# Editing a nanobody against a 5-oxoprolinase subunit B family protein

The binder covers a surface of strands and loops on a 5-oxoprolinase subunit B family protein from Actinomycetes. Aromatic side chains and glycines make up much of this surface, and beside them runs a loop containing prolines and arginines. All structures and binding changes described here are computed, and none is measured in a laboratory.

Target sequence: PEATPDPVVLPVVFDGPDLAEVARLVGLAVPELVRALTAAELTVAFGGFAPGFGYLTGLLPELHVPRRATPRTRVPAGAVALAGEFAGVYPRASPGGWQLVGRTDAVLFDVQREPPALLRPGVPVRFREVS

Starting nanobody sequence: QVQLQESGGGLVQPGGSLRLSCAASGFTISNAEMGWFRQAPGKEREFVAASSSFDGYTNYADSVKGRFTISTDNAKNTVYLQMNSLNSGDTAVYYCAASPKPVINPFDAKEYAYWGQGTQVTVSS

Here is the predicted structure of the unmutated complex.
């Protein structure tokens, strides 16, 4: 019943290298996992890591997965990732062990925008599957 | 108001063991990712071990795998580093670090918001 802004909708290609493993961990087929992720009503809890990164909360507990045991040496910019209760999108390449479920071309940080960061605390977020 | 206080450092012979403790105040370690870093004279601070309450993640630097174990005691709000089979390459000041958020790049000290003062570990033959 509060006036919440329209969600930021992130277009995601769900072709991440960990998508199948995440599906296995949560006991879903991959299409079911993708539907669950796109149905999630996420909120930016806080920023951090790098300009444009937001820690997204709101995943159902059944979708909470641990980080990879061995971090990748390089995760590309735009990677959509999960760790514990959080989802996030890497705004730049980095080592990391979050489970990679997809990728987005969304521009997370742009100095020409007002405000520059797309993902700011309190902003509602949804993933949308694209091909 | 957030403090991390390391203890348990000292002088030890090669092959020996030490347990470092890091008592936290001003936050609850069950809501944090905890790490240990070390710095030898003339070198950059390097990652040693991490333990995350967010997803149960633990990770170790290759140089310490199998010899060091990170653990936590939530009731005491304390994180530990058990160091076994110590060698001269382990001589350093050891720092406890904490992040109130899940860390993306665990090797990057900049992701940890809070730091202790350090405790010296010296392995001397």
């Amino acid at each position: 019943p509060e006036a919440t802004p329209d969600p930021v909708v992130l277009p995601v290609v769900f072709d991440g290298p960990d998508l199948a493993e995440v599906a296995r961990l949560v006991g879903l087929a991959v299409p079911e996992l993708v539907r669950a992720l796109t149905a999630a009503e996420l909120t930016v809890a806080f920023g951090g890591f790098a300009p444009g990164f937001g820690y997204l909360t709101g995943l159902l507990p059944e979708l909470h997965v641990p980080r990879r045991a061995t971090p990748r040496t390089r995760v590309p910019a735009g990677a959509v990732a999960l760790a514990g209760e959080f989802a996030g999108v890497y705004p730049r390449a980095s080592p990391g062990g979050w489970q990679l479920v997809g990728r987005t071309d969304a521009v997370l940080f742009d100095v020409q925008r007002e405000p520059p960061a797309l993902l700011r605390p309190g902003v509602p977020v949804r993933f949308r599957e694209v091909s | 108001q957030v403090q991390l206080q390391e203890s348990g450092g000292g002088l030890v012979q090669p092959g020996g063991s030490l347990r470092l403790s890091c008592a936290a105040s001003g936050f609850t370690i069950s809501n944090a990712e905890m790490g240990w870093f070390r710095q030898a004279p003339g070198k950059e601070r390097e990652f040693v071990a991490a333990s995350s309450s967010f997803d149960g993640y633990t990770n170790y630097a290759d140089s310490v795998k199998g010899r060091f174990t990170i653990s936590t005691d939530n009731a005491k709000n304390t994180v530990y580093l058990q160091m076994n089979s110590l060698n001269s390459g382990d001589t350093a000041v050891y720092y406890c670090a904490a992040s109130p958020k899940p860390v993306i790049n665990p090797f990057d000290a900049k992701e940890y918001a809070y730091w202790g003062q350090g405790t010296q570990v010296t392995v001397s033959s």

Residues are numbered sequentially along each chain, without an antibody numbering scheme. The binder's CDR3 lies against target F46, F49, F53, Y55, F86, Y90 and W98, while CDR1 and CDR2 meet the loop around target R67. Each variant is built from and compared with the parent sequence, meaning the best design so far. Every edit is to the binder.

## 1. Positions 101, 102 and 105

This variant makes three CDR3 edits: K to Y at position 101, P to Q at position 102 and N to F at position 105. Predicted affinity goes down sharply.

In the parent sequence, K101 lies against target F46 and Y55 and hydrogen-bonds to the G47 backbone. Binder P102 nestles among target Y55, F86 and W98, with a backbone hydrogen bond to Y55, and binder N105 touches target P95. The variant has no reliable modelled position on the target, and the loss cannot be assigned to any one edit.

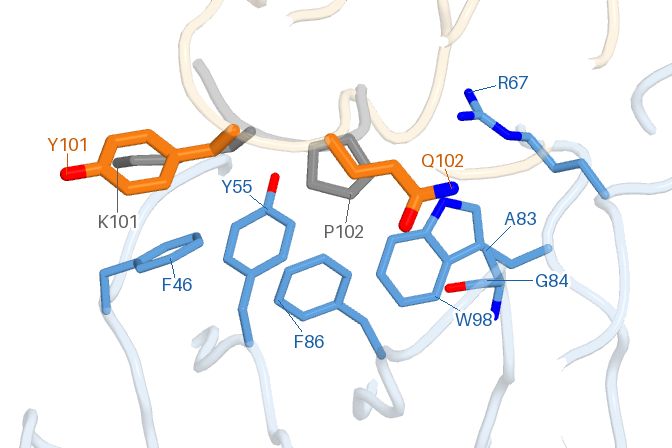
P102Q and K101Y laid onto the parent's pose near target F46, Y55, F86 and W98, with old side chains gray, new ones orange and target residues blue. Each close-up shows one of several predicted models, with close polar atoms joined by dashes; the discussion ignores those that don't recur across predictions.

## 2. Position 107

After F to E at position 107, in CDR3, the binder shows a large predicted loss in affinity.

F107 rests on target P71, a pairing that suits the flat face of an aromatic ring. Glutamate keeps no lasting contact with the target. New contacts appear elsewhere, including binder Y57 with target A69 and binder P102 with target F46, but they do not compensate. The proline probably needs a less polar partner.

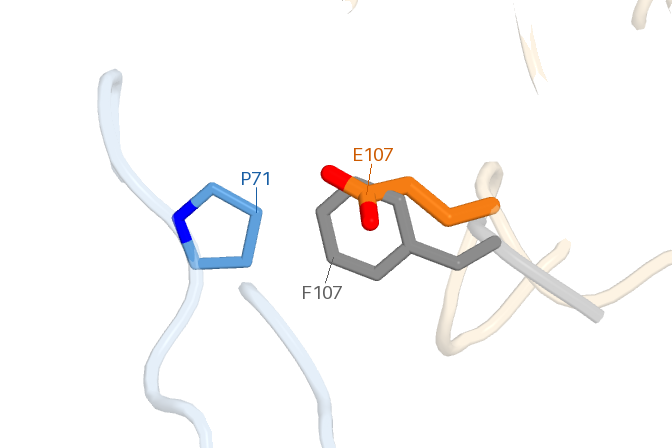
F107E shown with target P71.

## 3. Position 55

For D to T at position 55, in CDR2, the predicted direction of binding is steeply downward.

Binder D55 sits against target P66 and R67, forming both a salt bridge with R67 and a hydrogen bond to its backbone. Threonine can hydrogen-bond but has no charge. The variant cannot be placed with confidence, so the missing salt bridge is a plausible cause rather than a demonstrated one.

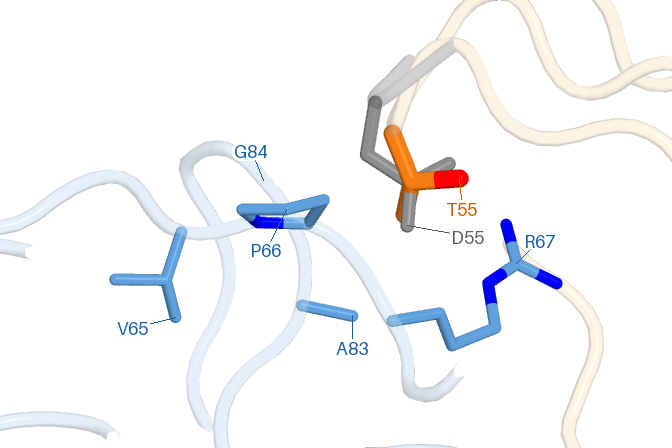
D55T laid onto the parent's pose near target V65, P66 and R67.

## 4. Positions 101, 104 and 110

Given K to F at position 101, I to A at position 104 and K to E at position 110, all in CDR3, the model expects greatly diminished binding.

Binder I104 fits among target F49, F53, Y55, Y90 and W98, and alanine would leave much of that space empty. Phenylalanine at 101 cannot make lysine's side-chain hydrogen bonds, while K110 has no persistent target contact to lose. No dependable complex emerges, and the three effects cannot be separated.

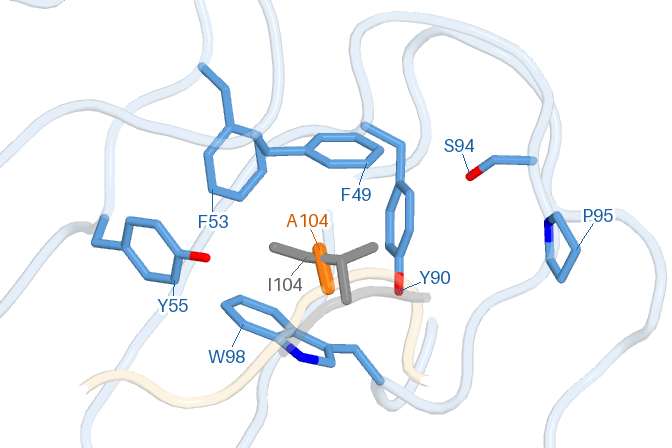
I104A among target F49, F53, Y55, Y90 and W98.

## 5. Positions 54, 55 and 57

Three CDR2 edits come together: F to P at position 54, D to E at position 55 and Y to E at position 57. In this model, they appear to leave the binder far worse at binding the target.

In the parent sequence, F54 only grazes target G84 and F86, and Y57 leans on target R67. Glutamate at 55 retains the charge but reaches farther, proline restricts the backbone, and E57 adds another acid nearby. Any of these could explain why the variant finds no convincing fit.

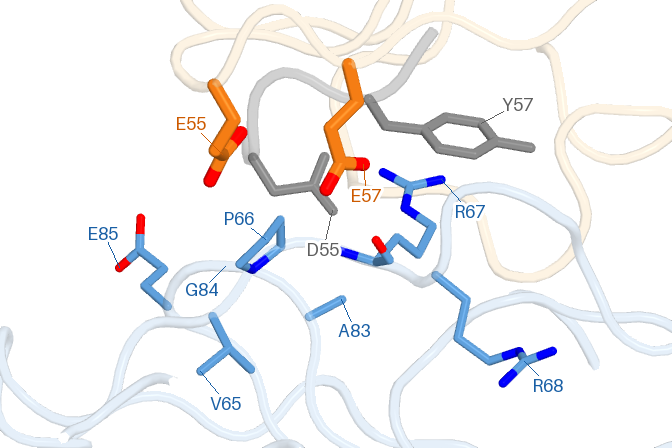
D55E and Y57E laid onto the parent's pose near target P66, R67 and R68.

## 6. Positions 57, 103 and 107

The combination of Y to R at position 57, V to T at position 103 and F to Y at position 107 is predicted to be favorable for binding.

In CDR2, R57 trades tyrosine's packing against target R67 for a hydrogen bond to that residue's backbone and contact with A69. In CDR3, T103 keeps valine's backbone hydrogen bonds to target R67 and W98, and its hydroxyl allows a further bond to R67. Y107 keeps a ring on target P71.

Elsewhere, binder N59 bonds to the target A69 backbone, binder I104 bonds backbone to backbone with target G97, and binder P106 meets target P71. Binder S52 loses its bond to R67. The gain belongs to the three edits as a set, and all are carried into the new parent sequence.

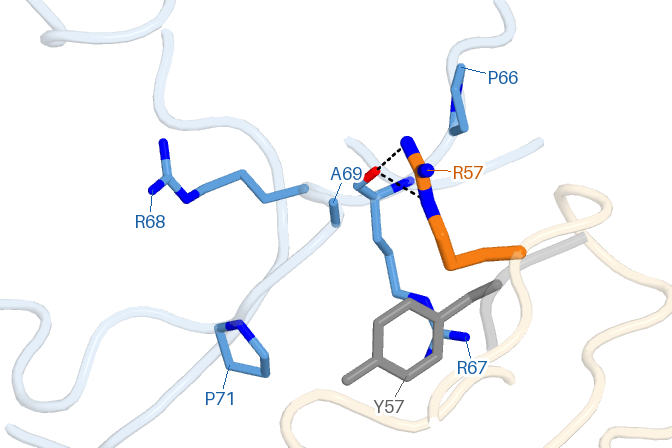
Y57R beside target R67, R68 and A69.

## 7. Position 102

With P to K at position 102, predicted affinity falls steeply.

Proline puts a compact ring against target Y55, F86 and W98 and limits the flexibility of CDR3. Lysine is long, flexible and charged, so it may disturb both the packing and the loop's shape. The model offers no trustworthy arrangement in which to check this, though the idea also fits the earlier variant containing Q102.

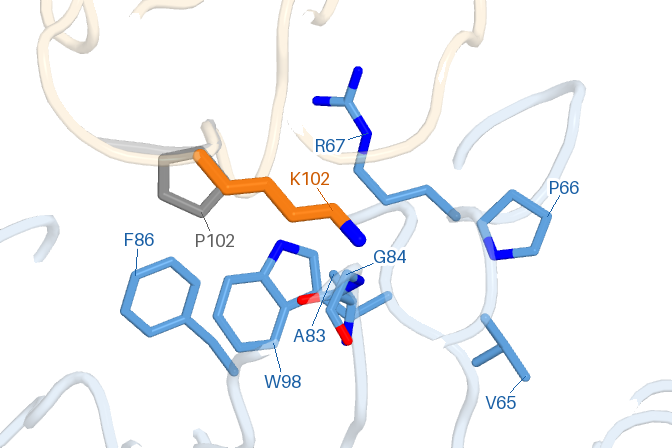
P102K laid onto the parent's pose near target R67, F86 and W98.

## 8. Position 101

After K to F at position 101, now on its own, the binder is predicted to lose much of its affinity.

An aromatic ring might seem a good neighbor for target F46 and Y55, yet the variant settles into no reliable position. Lysine offers a slender chain for packing and an amine that can reach the target G47 backbone. Phenylalanine is bulkier and lacks that donor. This edit alone could account for the loss in variant 4, which leaves the cost of A104 unknown.

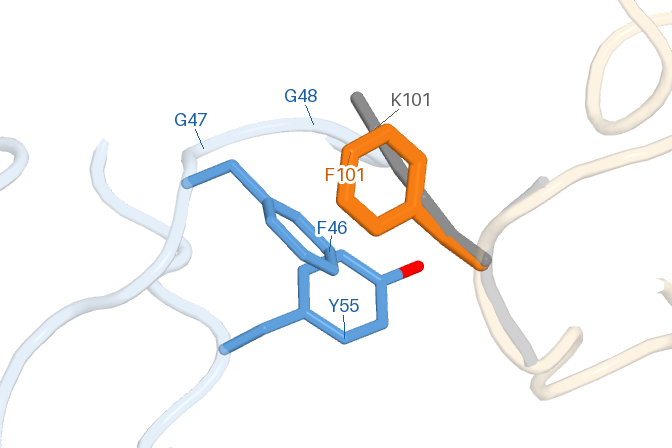
K101F laid onto the parent's pose near target F46, G47 and Y55.

## 9. Positions 55, 101 and 107

For D to V at position 55, K to N at position 101 and Y to I at position 107, predicted binding heads strongly downward.

Valine removes the charge that pairs with target R67. Asparagine is polar but may be too short to reach target G47, and isoleucine takes away the ring resting on target P71. With the variant's placement uncertain, each remains only a possible contributor.

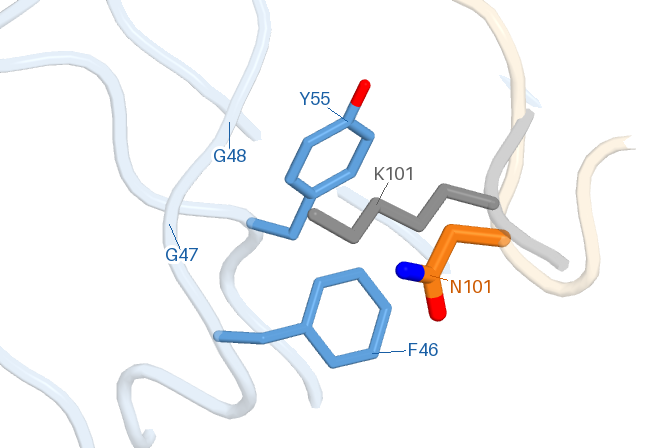
K101N laid onto the parent's pose near target F46, G47 and Y55.

## 10. Position 106

Given P to D at position 106, in CDR3, the model expects much weaker binding.

P106 touches target P71, whereas aspartate holds no consistent contact. Binder R57 and N59 also lose their hydrogen bonds to the backbone of target R67 and A69, respectively, and binder I104 loses contact with target Y55. The returning bond from binder S52 to R67 does not offset this. Such scattered changes suggest that proline helps hold the surrounding interface in shape.

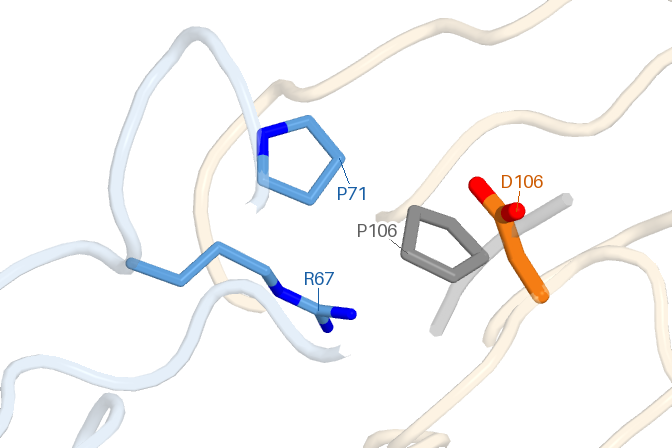
P106D shown with target R67 and P71.

## 11. Position 57

In this model, R to D at position 57 appears to leave the binder much poorer at binding the target.

The parent's R57 bonds to the target R67 backbone and touches A69. An acid might look attractive near an arginine, but this variant yields no credible complex. Binder E33 and D55 already pair with R67, so another negative charge may crowd them. That reading is consistent with the earlier variant containing E57.

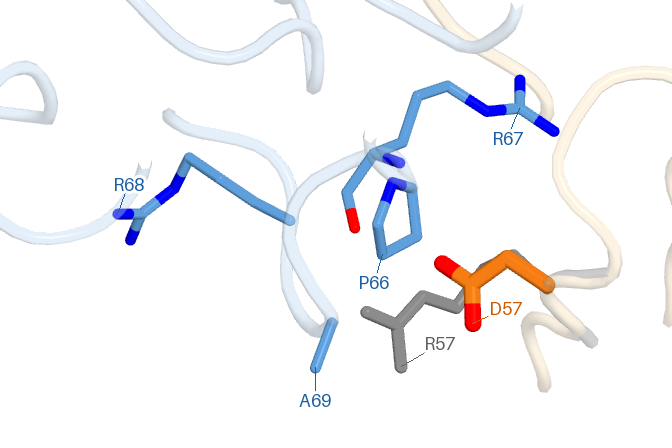
R57D beside target P66, R67, R68 and A69.

## 12. Position 33

E to D at position 33, in CDR1, is predicted to be about neutral for binding.

The shorter acid preserves the salt bridge with target R67, and binder S52 regains its hydrogen bond to the same residue. Either length seems able to supply the charge. With no clear gain, the parent sequence keeps E33.

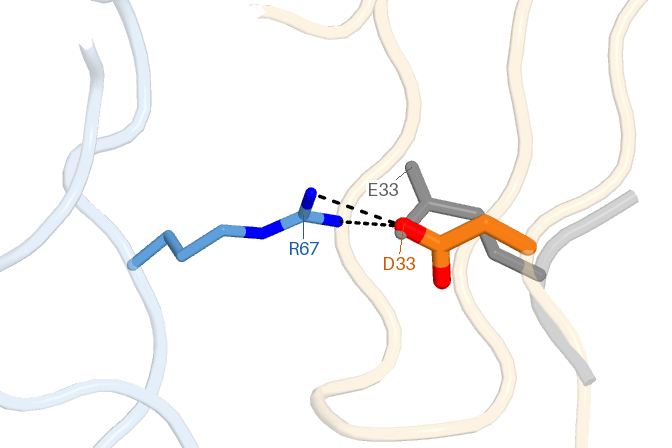
E33D shown with target R67.

## 13. Position 59

With N to H at position 59, in CDR2, predicted affinity stays about the same.

Histidine maintains asparagine's hydrogen bond to the target A69 backbone and adds contact with P71. The extra contact brings no evident benefit, suggesting that either modest polar side chain serves here. The parent sequence keeps N59.

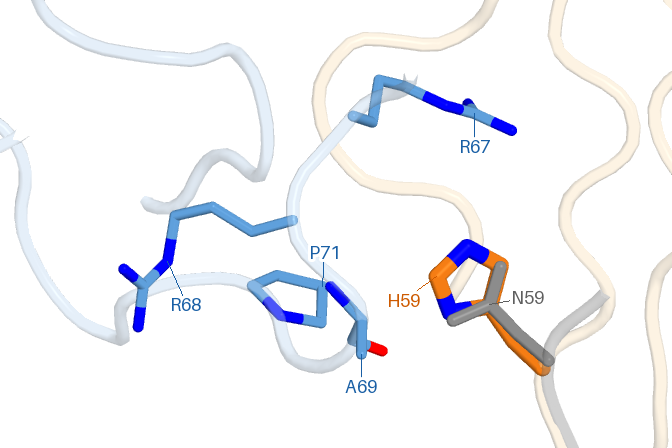
N59H near target R67, A69 and P71.

## 14. Position 107

After Y to L at position 107, the binder shows a predicted loss in affinity.

Tyrosine lies against target P71, while leucine only brushes it. Together with the glutamate result, this suggests that nonpolar character is not enough and that the broad aromatic face matters. The parent sequence keeps Y107.

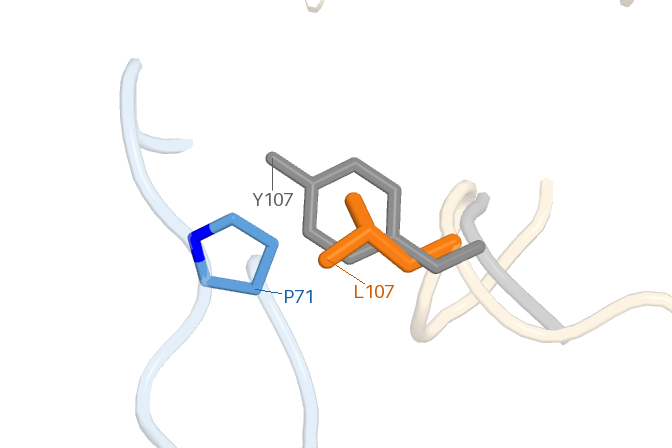
Y107L shown with target P71.

## 15. Position 57

For R to G at position 57, the predicted direction of binding is upward.

Glycine gives up arginine's hydrogen bond to the target R67 backbone and its contact with A69, and it scarcely meets P66 and R67. Its neighbors gain, however. Binder N59 adds hydrogen bonds to target R67 and the R68 backbone, and binder D55 reaches target A83. In CDR3, P102 loses contact with target W98, and T103 loses its backbone bond to R67.

Removing the side chain may give CDR2 the room or flexibility to settle against the target loop. It also suggests that the cost of D57 comes from introducing aspartate rather than from losing arginine. G57 joins the parent sequence.

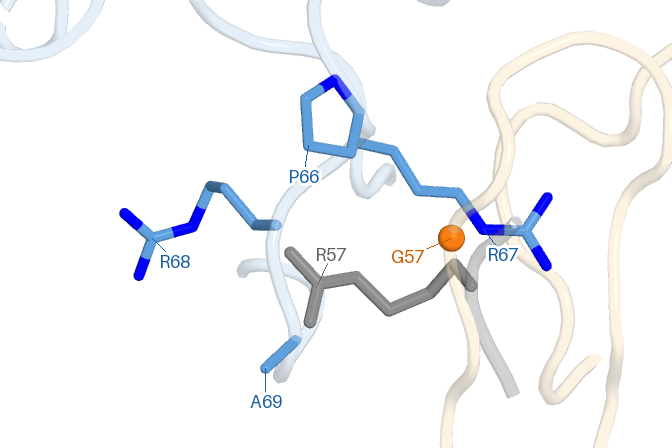
R57G beside target P66, R67, R68 and A69.

## 16. Position 59

Given N to R at position 59, the model expects severely diminished binding.

N59 hydrogen-bonds to target R67 and the backbone of R68 and A69. Arginine keeps only the R68 bond and presses against R67, bringing positive charges together. Binder F54, D55 and framework K65 lose their respective contacts with target F86, A83 and T70, although P102 and T103 recover the contacts lost in the previous variant. Repulsion and bulk are likely causes, since the smaller, usually uncharged histidine is tolerated in the preceding parent sequence.

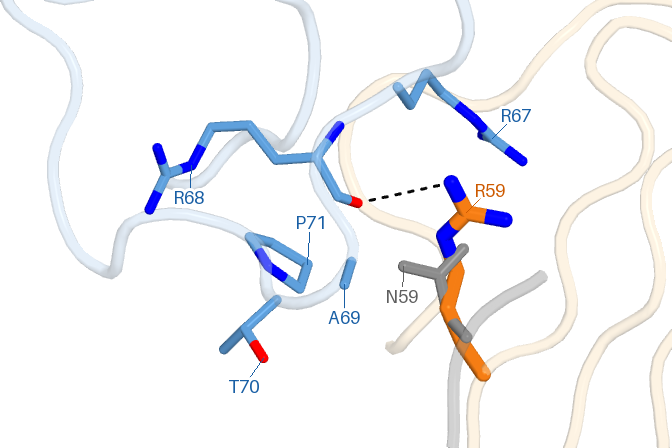
N59R near target R67, R68, A69 and T70.

## What the predictions favor

The best design is variant 15, which differs from the start by Y to G at position 57, V to T at position 103 and F to Y at position 107. It is predicted to bind better than the starting nanobody, with moderate confidence in the modelled interface.

Final sequence: QVQLQESGGGLVQPGGSLRLSCAASGFTISNAEMGWFRQAPGKEREFVAASSSFDGGTNYADSVKGRFTISTDNAKNTVYLQMNSLNSGDTAVYYCAASPKPTINPYDAKEYAYWGQGTQVTVSS

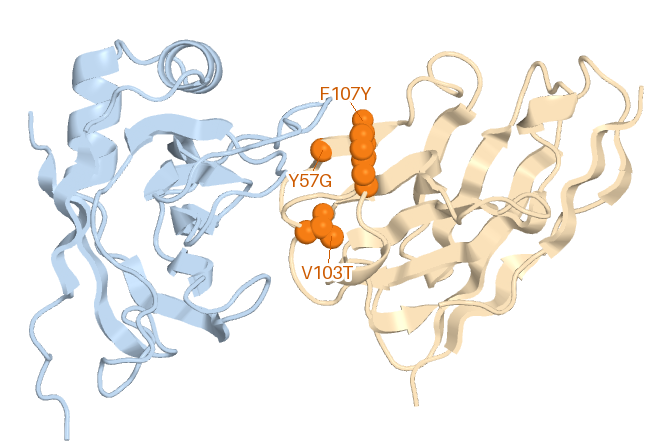
The final complex, with the target pale blue, the binder pale orange and side chains that differ from the start as orange spheres.

Around target R67, the predictions favor aspartate at binder position 55, either acid at 33 and a modest hydrogen-bonding residue at 59. Glycine does best among the residues tried at 57. T103 adds a hydrogen bond to R67, though its benefit is never tested alone.

On the target's aromatic surface, they favor keeping binder K101 for its reach to G47 and P102 for its compact, rigid fit. Binder I104 fills the aromatic pocket and looks worth preserving, on the evidence of its contacts. Against target P71, they favor proline at binder position 106 and an aromatic ring at 107.

The edits to avoid, by these predictions, are acids at binder positions 57, 106 and 107, threonine at 55, arginine at 59, phenylalanine at 101, lysine at 102 and leucine at 107.